The target is a CN hydrolase domain-containing protein from a Candidatus Bathyarchaeota archaeon.

Target sequence: MRVSLIHLKTRDSLEEIFKAVHERIREAAEQKPNFVALPEYFSVPGFIEKYSSVMEIFESTYDPTVKFLMEVSAELPDIYIVGGTLIERDRNAFFNTCTVWKDAELLGAYRKRNLVNVEVKMGLSRGDRPAVFPTEFGKIGLLICADIFDAEAVKQTVDLGAEVIFLPVASLSTHPDVKGHPLSEKIASENGVYIAKIGNVRSGARGGRSAVIAPWGVIGEAPLTPTDFVLTVDLDMQRLKAYRKGISGGFSTPR

Starting nanobody, numbered sequentially along the chain: EVKLVESGGGLVQPGGSLRLSCAASGGTFSDYGYGWYRQTPGKQRDLVADINSVGLTYYGDSVKGRFTISRDNTKNTVYLQMNSLKPEDTAVYYCARLGFIIVSRKLVPDNYWGQGTQVTVSS

Here is the predicted structure of the unmutated complex.
């Protein structure tokens, strides 16, 4: 399984965002990945706290983002697009929603369950179910940002058979002296899963640290510089299966 | 403000053809899906065909193989080519702007409709 993570610099307009994302996705496609993945809120200019209401975000970003994801998915046949996250409206409720696309078709979606303070203040609603999708390359799971701290959400995703967890994040800062990804490394090793963390970065600020975490450690990471970056990593699915046999044969895997 | 204007309706004999047009103004045409619906007196509007923002189409079972929906983003216009028309195709045909709903994976009218155009298929 080959994954390309689109590590993005934040921008202040949809036009700038879609142009930059499209260019990085075309760059990623040259590596012939099976999956291309985007960050949390990748299409919300300046991040959600800039806005006075969740309705304002929805009205300005939803339809353009859905169109953009459909177009990219249509242009890149046979590639799965993990669409980062967008603000979804369902009746009177709003969600932070990750979508998965192939051949311009929506294959599934996941609503963030564990909201951070700014999301609660904006009036976002919580999701209520896990999401795991079979593919010819393996079973993929979706979690969003703070969901990774929820041991029950992680357990449900693993118990449904996820081999790779895509984790869109919107970290606005990362201290340059922070080493590794200790929580993600622990979760990956204990559960026998890959974690693909897709973040963004601001100029002069700590950003999200896009990385691929295997059960045996971090196997790829974007630079800490405030620039766009395409992180392409091969996931050894046979080694994952062997690792899982090792933890199942020598110790119990909790379910 | 978004406006949708249908044209191309009329009287036609069974087995004949018509082409309906829907001109859209006052919005970002390329970001949305569009659909054709039809209504007979005393009944609800039924989906005839729809087309999403990237050109993928869906047809109701009664028109599949006879009708073709298309769009021209340079003219902000949606078309319905109706071939092999039958008396049961007689209705008022409405154009609607559609939004994509993630939960249902469907295009759904978002309250922008045209005025309708009458199609009458009569021997």
């Amino acid at each position: 399984m080959r994954v390309s993570l689109i590590h993005l610099k934040t921008r202040d307009s949809l036009e700038e965002i879609f142009k930059a994302v499209h260019e990085r996705i075309r760059e990623a496609a040259e590596q012939k990945p099976n999956f291309v993945a985007l960050p949390e809120y990748f299409s919300v200019p300046g991040f959600i706290e800039k806005y006075s209401s969740v309705m304002e975000i929805f009205e300005s970003t939803y339809d353009p983002t859905v169109k953009f994801l459909m177009e990219v998915s249509a242009e890149l046949p046979d590639i799965y697009i993990v669409g980062g996250t967008l603000i979804e409206r369902d009746r009177n409720a709003f969600f932070n929603t990750c979508t998965v696309w192939k051949d311009a078709e929506l294959l599934g979606a996941y609503r963030k369950r564990n909201l951070v303070n700014v999301e609660v203040k904006m009036g976002l609603s919580r999701g209520d179910r896990p999401a795991v999708f079979p593919t010819e390359f393996g079973k993929i799971g979706l979690l969003i940002c703070a969901d990774i701290f929820d041991a029950e959400a992680v357990k449900q995703t693993v118990d449904l058979g996820a081999e790779v967890i895509f984790l869109p994040v919107a970290s606005l800062s990362t201290h340059p002296d922070v080493k590794g990804h200790p929580l993600s490394e622990k979760i990956a090793s204990e559960n026998g899963v890959y974690i693909a963390k897709i973040g963004n970065v601001r100029s002069g600020a700590r950003g999200g640290r896009s990385a691929v975490i295997a059960p045996w450690g971090v196997i790829g990471e974007a630079p800490l510089t405030p620039t766009d970056f395409v992180l392409t990593v091969d996931l050894d699915m046979q080694r994952l299966k062997a690792y899982r046999k090792g933890i199942s044969g020598g110790f119990s895997t909790p379910r | 403000e978004v406006k949708l204007v249908e044209s191309g309706g009329g009287l036609v004999q069974p087995g004949g053809s018509l082409r309906l047009s829907c001109a859209a103004s006052g919005g970002t045409f390329s970001d949305y899906g569009y659909g054709w619906y039809r209504q007979t007196p005393g009944k609800q509007r039924d989906l005839v065909a729809d087309i999403n923002s990237v050109g993928l189409t869906y047809y109701g079972d009664s028109v599949k193989g006879r009708f073709t929906i298309s769009r021209d983003n340079t003219k902000n216009t949606v078309y319905l080519q109706m071939n092999s028309l039958k008396p049961e195709d007689t209705a008022v045909y409405y154009c609607a702007r559609l939004g994509f709903i993630i939960v249902s994976r469907k295009l759904v009218p978002d309250n922008y409709w045209g005025q309708g155009t009458q199609v009458t298929v009569s021997s």

Every structure and outcome here is a computed prediction, untested by experiment.

## Mutant 1: F100G

Problem. Binder Phe100, in CDR3, rests against target Val66, Met70, Trp101 and Leu106, and its backbone hydrogen-bonds to Tyr62. Does F100G make the nanobody a weaker binder?

Solution. Yes, it is predicted to be far weaker, and no reliable binding pose emerges. Removing the ring probably leaves this hydrophobic patch uncovered and loosens the loop.

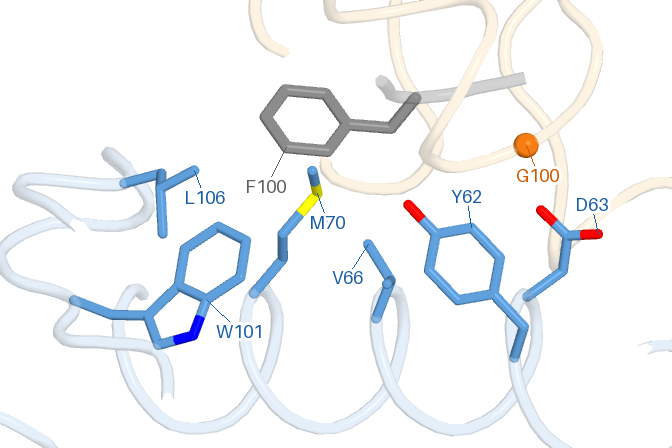
F100G laid onto the baseline pose, with the old side chain gray, the new residue orange, and target Tyr62, Val66, Met70, Trp101 and Leu106 blue. The close-ups each come from a single predicted structure, whose polar contacts are dashed; the text follows the consensus of the predictions, so the two can differ.

## Mutant 2: R105L

Problem. Binder Arg105, in CDR3, hydrogen-bonds to the backbone of target Leu107, on a strand. Would you call R105L a gain or a loss for binding?

Solution. Seemingly a large loss, with the predicted docking now uncertain. A leucine side chain cannot donate that hydrogen bond, which may be the reason.

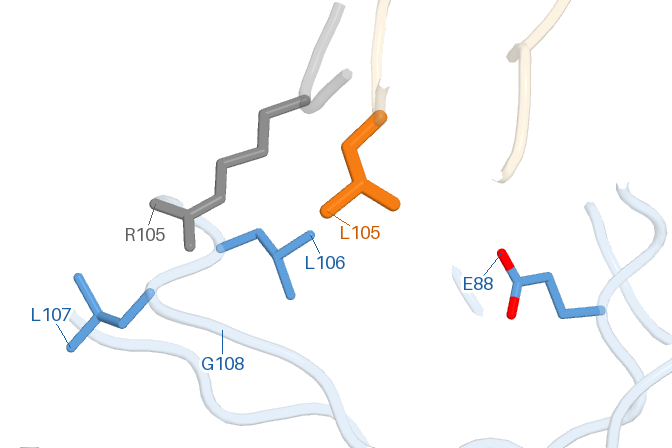
R105L laid onto the baseline pose, near target Leu106, Leu107 and Gly108.

## Mutant 3: S30L+F100L

Problem. Binder Ser30, in CDR1, hydrogen-bonds to target Lys67, while binder Phe100 covers the hydrophobic patch. Is S30L+F100L enhancing, neutral or detrimental for affinity?

Solution. Strongly detrimental, as modelled, and the complex is poorly defined. Losing the hydroxyl, the ring or both could be responsible; this pair cannot separate them.

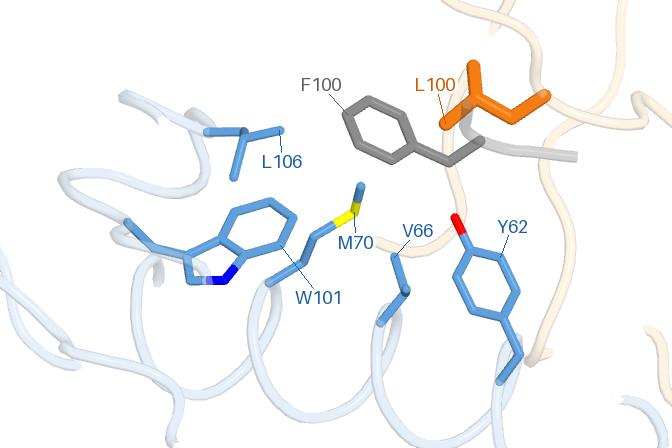
F100L laid onto the baseline pose, among target Tyr62, Val66, Met70, Trp101 and Leu106.

## Mutant 4: D31K

Problem. Binder Asp31, in CDR1, forms a salt bridge with Lys67 on a target helix. Does D31K weaken binding?

Solution. Yes, predicted binding falls sharply, and the nanobody has no dependable placement. Reversing the charge plausibly turns attraction to Lys67 into repulsion.

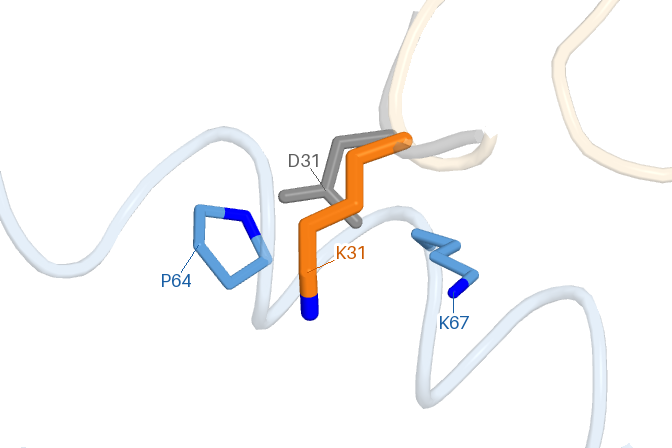
D31K laid onto the baseline pose, beside target Pro64 and Lys67.

## Mutant 5: G33S+F100Y

Problem. Binder Gly33, in CDR1, makes no lasting target contact, whereas binder Phe100 sits on the hydrophobic patch. In your view, is G33S+F100Y a gain or a loss?

Solution. A predicted loss, with no trustworthy pose to inspect. Tyrosine's hydroxyl may suit the nonpolar surface poorly, or serine may disturb CDR1, but neither substitution can be blamed individually.

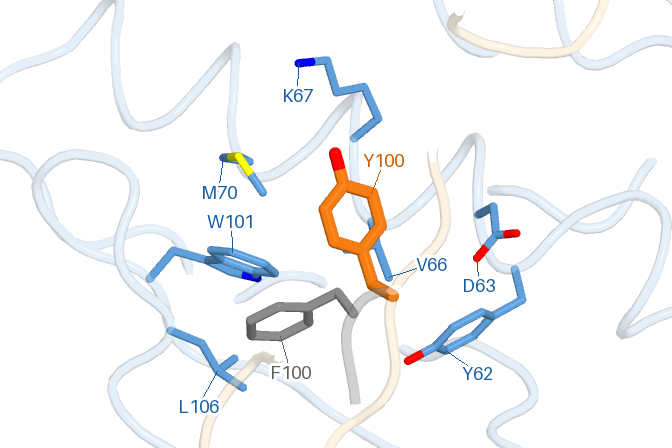
F100Y with target Tyr62, Val66, Met70, Trp101 and Leu106.

## Mutant 6: R105G

Problem. R105G removes the binder side chain that reaches the backbone of target Leu107. How would you classify its effect on affinity: enhancing, neutral or detrimental?

Solution. Severely detrimental in the prediction, which settles on no clear arrangement. Since leucine and glycine both fare badly, the position probably needs arginine's long reach and hydrogen-bond donors.

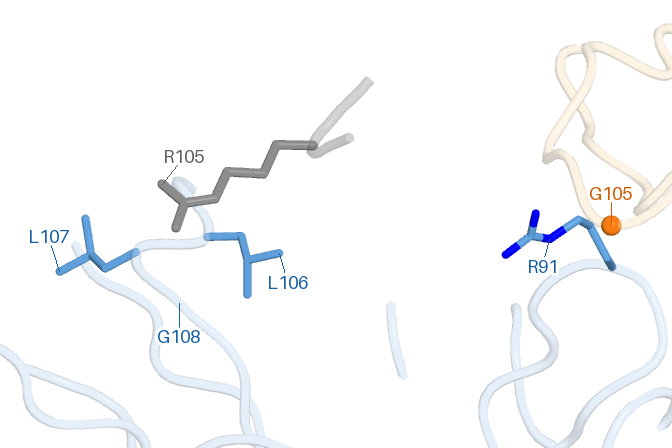
R105G laid onto the baseline pose, near target Arg91, Leu106, Leu107 and Gly108.

## Mutant 7: L56R

Problem. Binder Leu56, in CDR2, only grazes Ala104 in a target loop. Does L56R make this a weaker binder?

Solution. No, a far stronger one by prediction. Arg56 forms a salt bridge with target Asp103 and hydrogen-bonds to its backbone. Elsewhere, binder Arg105 adds a hydrogen bond to the backbone of target Leu106. The long, positive side chain appears to make an anchor of an acidic loop that leucine could hardly use. L56R enters the baseline.

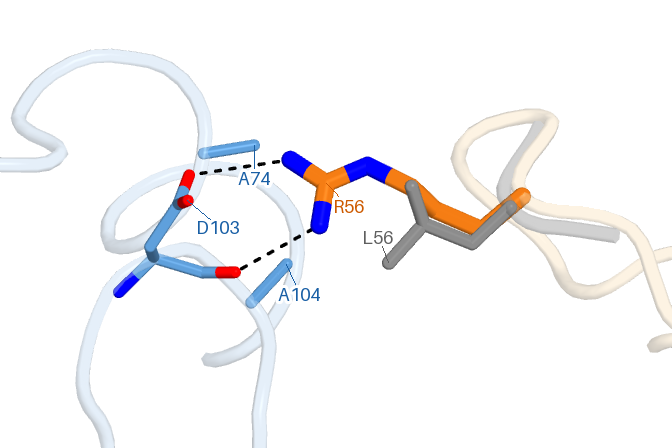
L56R with target Ala74, Asp103 and Ala104.

## Mutant 8: I102E

Problem. Binder Ile102, in CDR3, nestles among target Tyr62, Glu88, Thr99 and Leu106. Would you expect a gain or a loss from I102E?

Solution. Seemingly a heavy loss against the new baseline, and the computed pose is unreliable. Burying a carboxylate is likely to be costly, especially beside the negative Glu88.

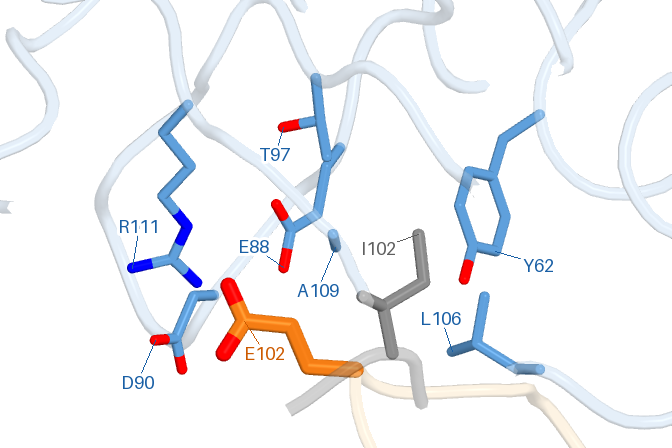
I102E laid onto the baseline pose, near target Tyr62, Glu88, Asp90 and Leu106.

## Mutant 9: D31K+F100W

Problem. In this baseline, binder Asp31 lies against target Pro64, and binder Phe100 keeps its hydrophobic contacts. Does D31K+F100W weaken binding?

Solution. Yes, modelled binding is much weaker, with no convincing docking. D31K was already damaging alone in the starting design, so we cannot tell whether the larger tryptophan adds harm.

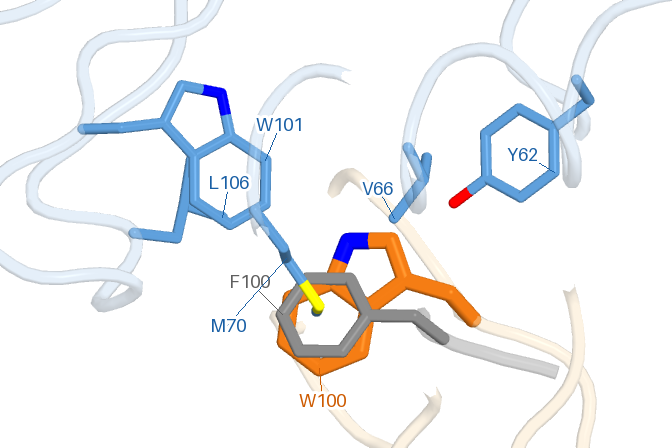
F100W laid onto the baseline pose, among target Tyr62, Val66, Met70, Trp101 and Leu106.

## Mutant 10: D31I

Problem. D31I replaces the binder's aspartate next to target Pro64 with a branched hydrocarbon. Is that enhancing, neutral or detrimental?

Solution. Strongly detrimental to predicted affinity. The pose shifts, and Ile31 meets target Asp63, Val66, Lys67 and Met70. Binder Thr28 gains a hydrogen bond to target Asp63, but binder Ser53 leaves target Lys67, and binder Val54 trades target Met70 and Glu71 for Glu105. The new contacts apparently fail to repay CDR2's lost hold on the helix.

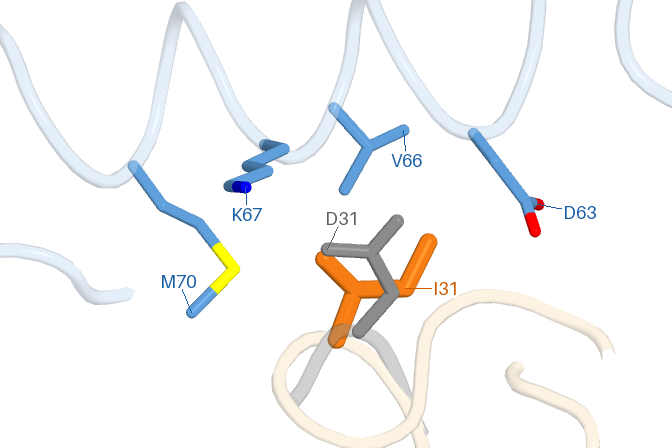
D31I with the old binder laid onto the new pose, beside target Asp63, Val66, Lys67 and Met70.

## Mutant 11: I102T

Problem. Binder Ile102 touches target Tyr62, Glu88, Thr99 and Leu106, and threonine shares its branched shape. Is I102T a gain or a loss, in your view?

Solution. A large predicted loss, leaving the binding geometry unresolved. Threonine is uncharged but shorter and more polar. Taken with I102E, this suggests that the site needs nonpolar bulk.

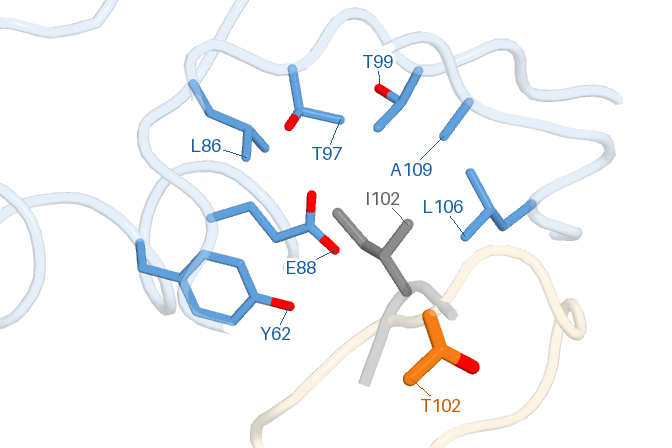
I102T with target Tyr62, Leu86, Glu88, Thr99 and Leu106.

## Mutant 12: F100L

Problem. F100L alone puts an aliphatic side chain where the binder's ring meets target Val66, Met70, Trp101 and Leu106. Classify its effect: enhancing, neutral or detrimental?

Solution. Highly detrimental, as computed, and no pose can be trusted. F100L thus does harm without S30L. Hydrophobicity alone seems insufficient, and phenylalanine's size and flat face probably matter too.

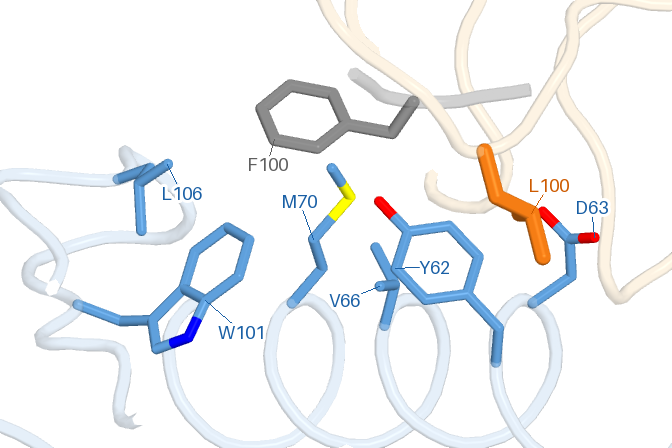
F100L laid onto the baseline pose, near target Tyr62, Asp63, Val66, Met70, Trp101 and Leu106.

## Mutant 13: S53V+V108E

Problem. Binder Ser53, in CDR2, leans on target Lys67, while binder Val108, in CDR3, has no consistent target partner. Does S53V+V108E make a weaker binder?

Solution. No, it is predicted to make a stronger one. Val53 touches both Lys67 and Met70 of the target, while Glu108 finds no regular contact. Binder Ser30 regains its hydrogen bond to Lys67, and binder Asp31 rests against that lysine with its salt bridge restored. Valine may seat the loops better on the helix, but an indirect contribution from Glu108 cannot be excluded. Both substitutions join L56R in the baseline.

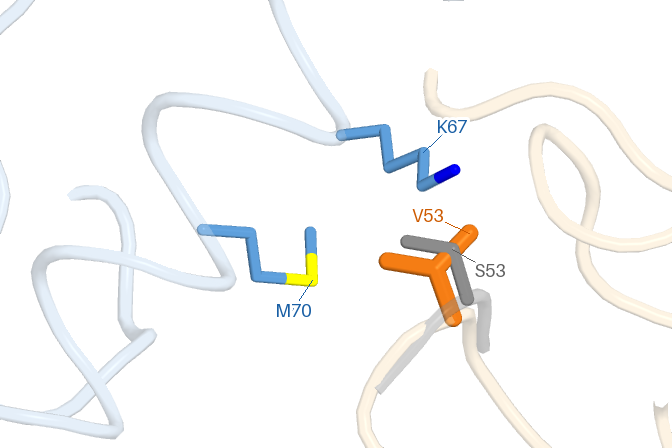
S53V with target Lys67 and Met70.

## Mutant 14: V103S

Problem. Binder Val103, in CDR3, lightly brushes target Glu88, Asp90 and Arg111. Would you judge V103S a gain or a loss?

Solution. Seemingly neither; the prediction is about a wash. Ser103 skims the same residues, and binder Asp31 loses contact with target Pro64. Such a peripheral side chain probably contributes little, and the baseline keeps valine.

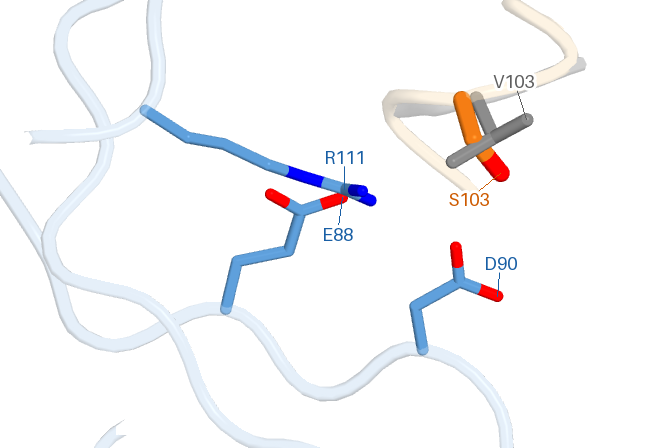
V103S with target Glu88, Asp90 and Arg111.

## Mutant 15: V103H

Problem. V103H places a polar ring where the binder's valine just reaches target Glu88, Asp90 and Arg111. Is it enhancing, neutral or detrimental?

Solution. Roughly neutral for computed affinity. His103 hydrogen-bonds to Glu88 and Asp90 and lies against the latter. These exposed bonds may merely replace bonds to water, so extra contacts need not bring a gain. Valine stays.

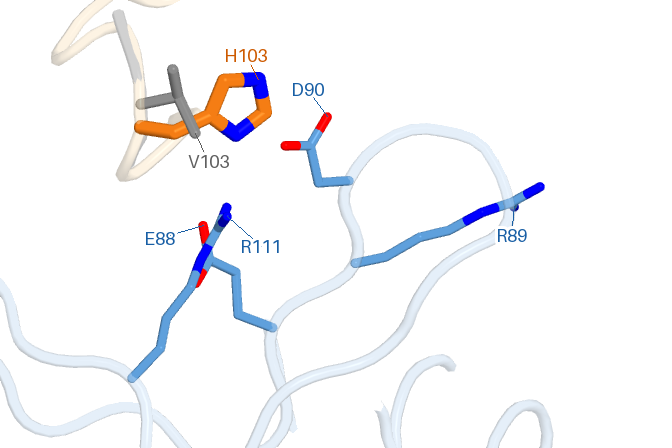
V103H with target Glu88, Arg89, Asp90 and Arg111.

## Mutant 16: G99D

Problem. Binder Gly99, in CDR3, makes only glancing contact with target Asp63. Does G99D weaken binding?

Solution. Yes, predicted binding is far weaker, and the nanobody's placement becomes doubtful. Repulsion between two neighboring carboxylates is the likely cause.

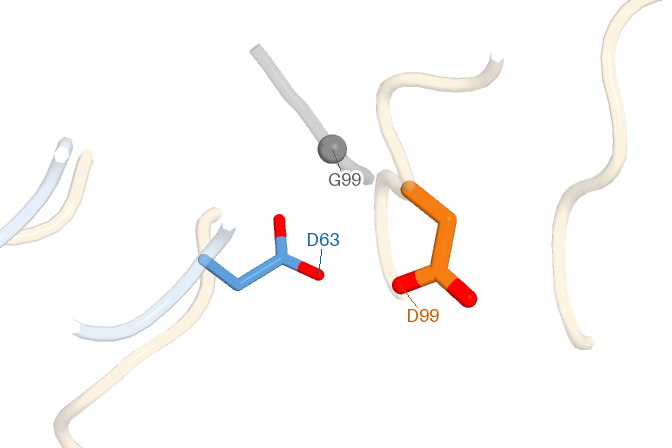
G99D laid onto the baseline pose, beside target Asp63.

## Mutant 17: G99T

Problem. G99T gives the same binder position, at the fringe of target Asp63, a small hydroxyl-bearing side chain. Would you call it a gain or a loss?

Solution. Seemingly a gain in modelled binding. Binder Thr99 hydrogen-bonds to target Asp63. The position apparently has room for a side chain, and a neutral donor suits the acid where another negative charge does not. G99T is carried forward.

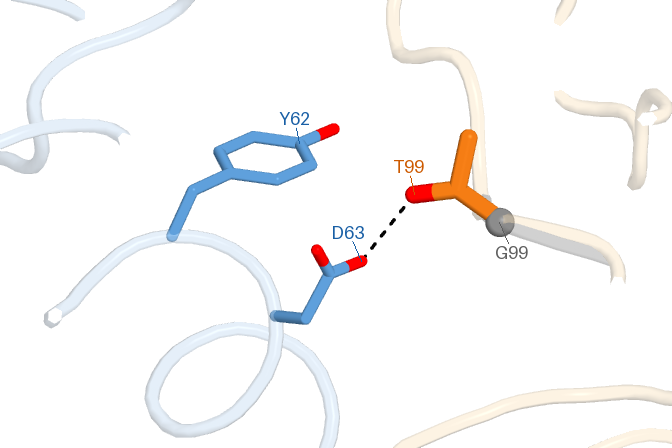
G99T with target Tyr62 and Asp63.

## What this target wants

The best design overall is L56R+S53V+V108E+G99T. It has a confidently modelled interface and is predicted to bind far better than the start.

Its sequence: EVKLVESGGGLVQPGGSLRLSCAASGGTFSDYGYGWYRQTPGKQRDLVADINVVGRTYYGDSVKGRFTISRDNTKNTVYLQMNSLKPEDTAVYYCARLTFIIVSRKLEPDNYWGQGTQVTVSS

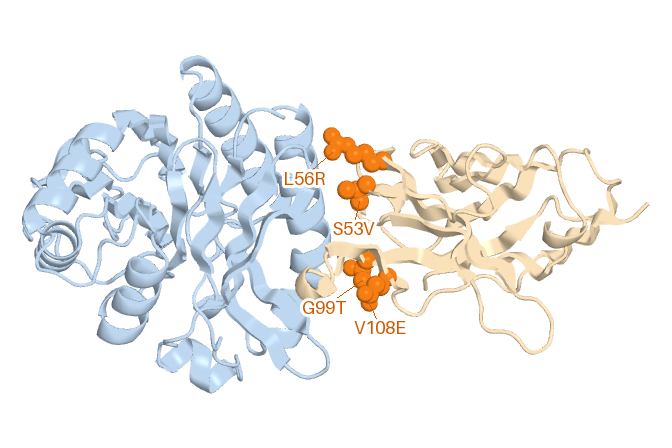
The whole final complex, with the target pale blue, the binder pale orange and the side chains that differ from the start as orange spheres.

The predictions favor a closely fitted hydrophobic center in CDR3. Binder Phe100 covers target Val66, Met70, Trp101 and Leu106, while binder Ile102 fills the neighboring site by target Tyr62. In CDR2, valines at 53 and 54 extend the packing around target Met70, although Val53 was assessed only together with Glu108.

Around this center, they favor complementary polar groups. Binder Ser30 and Asp31 pair with target Lys67, binder Arg56 with target Asp103, and binder Thr99 with target Asp63, against which binder Tyr32 also rests. Binder Arg105 supplies hydrogen bonds to the backbone of target Leu106 and Leu107. Binder position 103 is tolerant, accepting valine, serine or histidine about equally.

Within the binder, the predictions argue against shrinking Phe100, making position 102 polar, stripping the donors from position 105, replacing Asp31 with lysine or isoleucine, and placing an acid at position 99.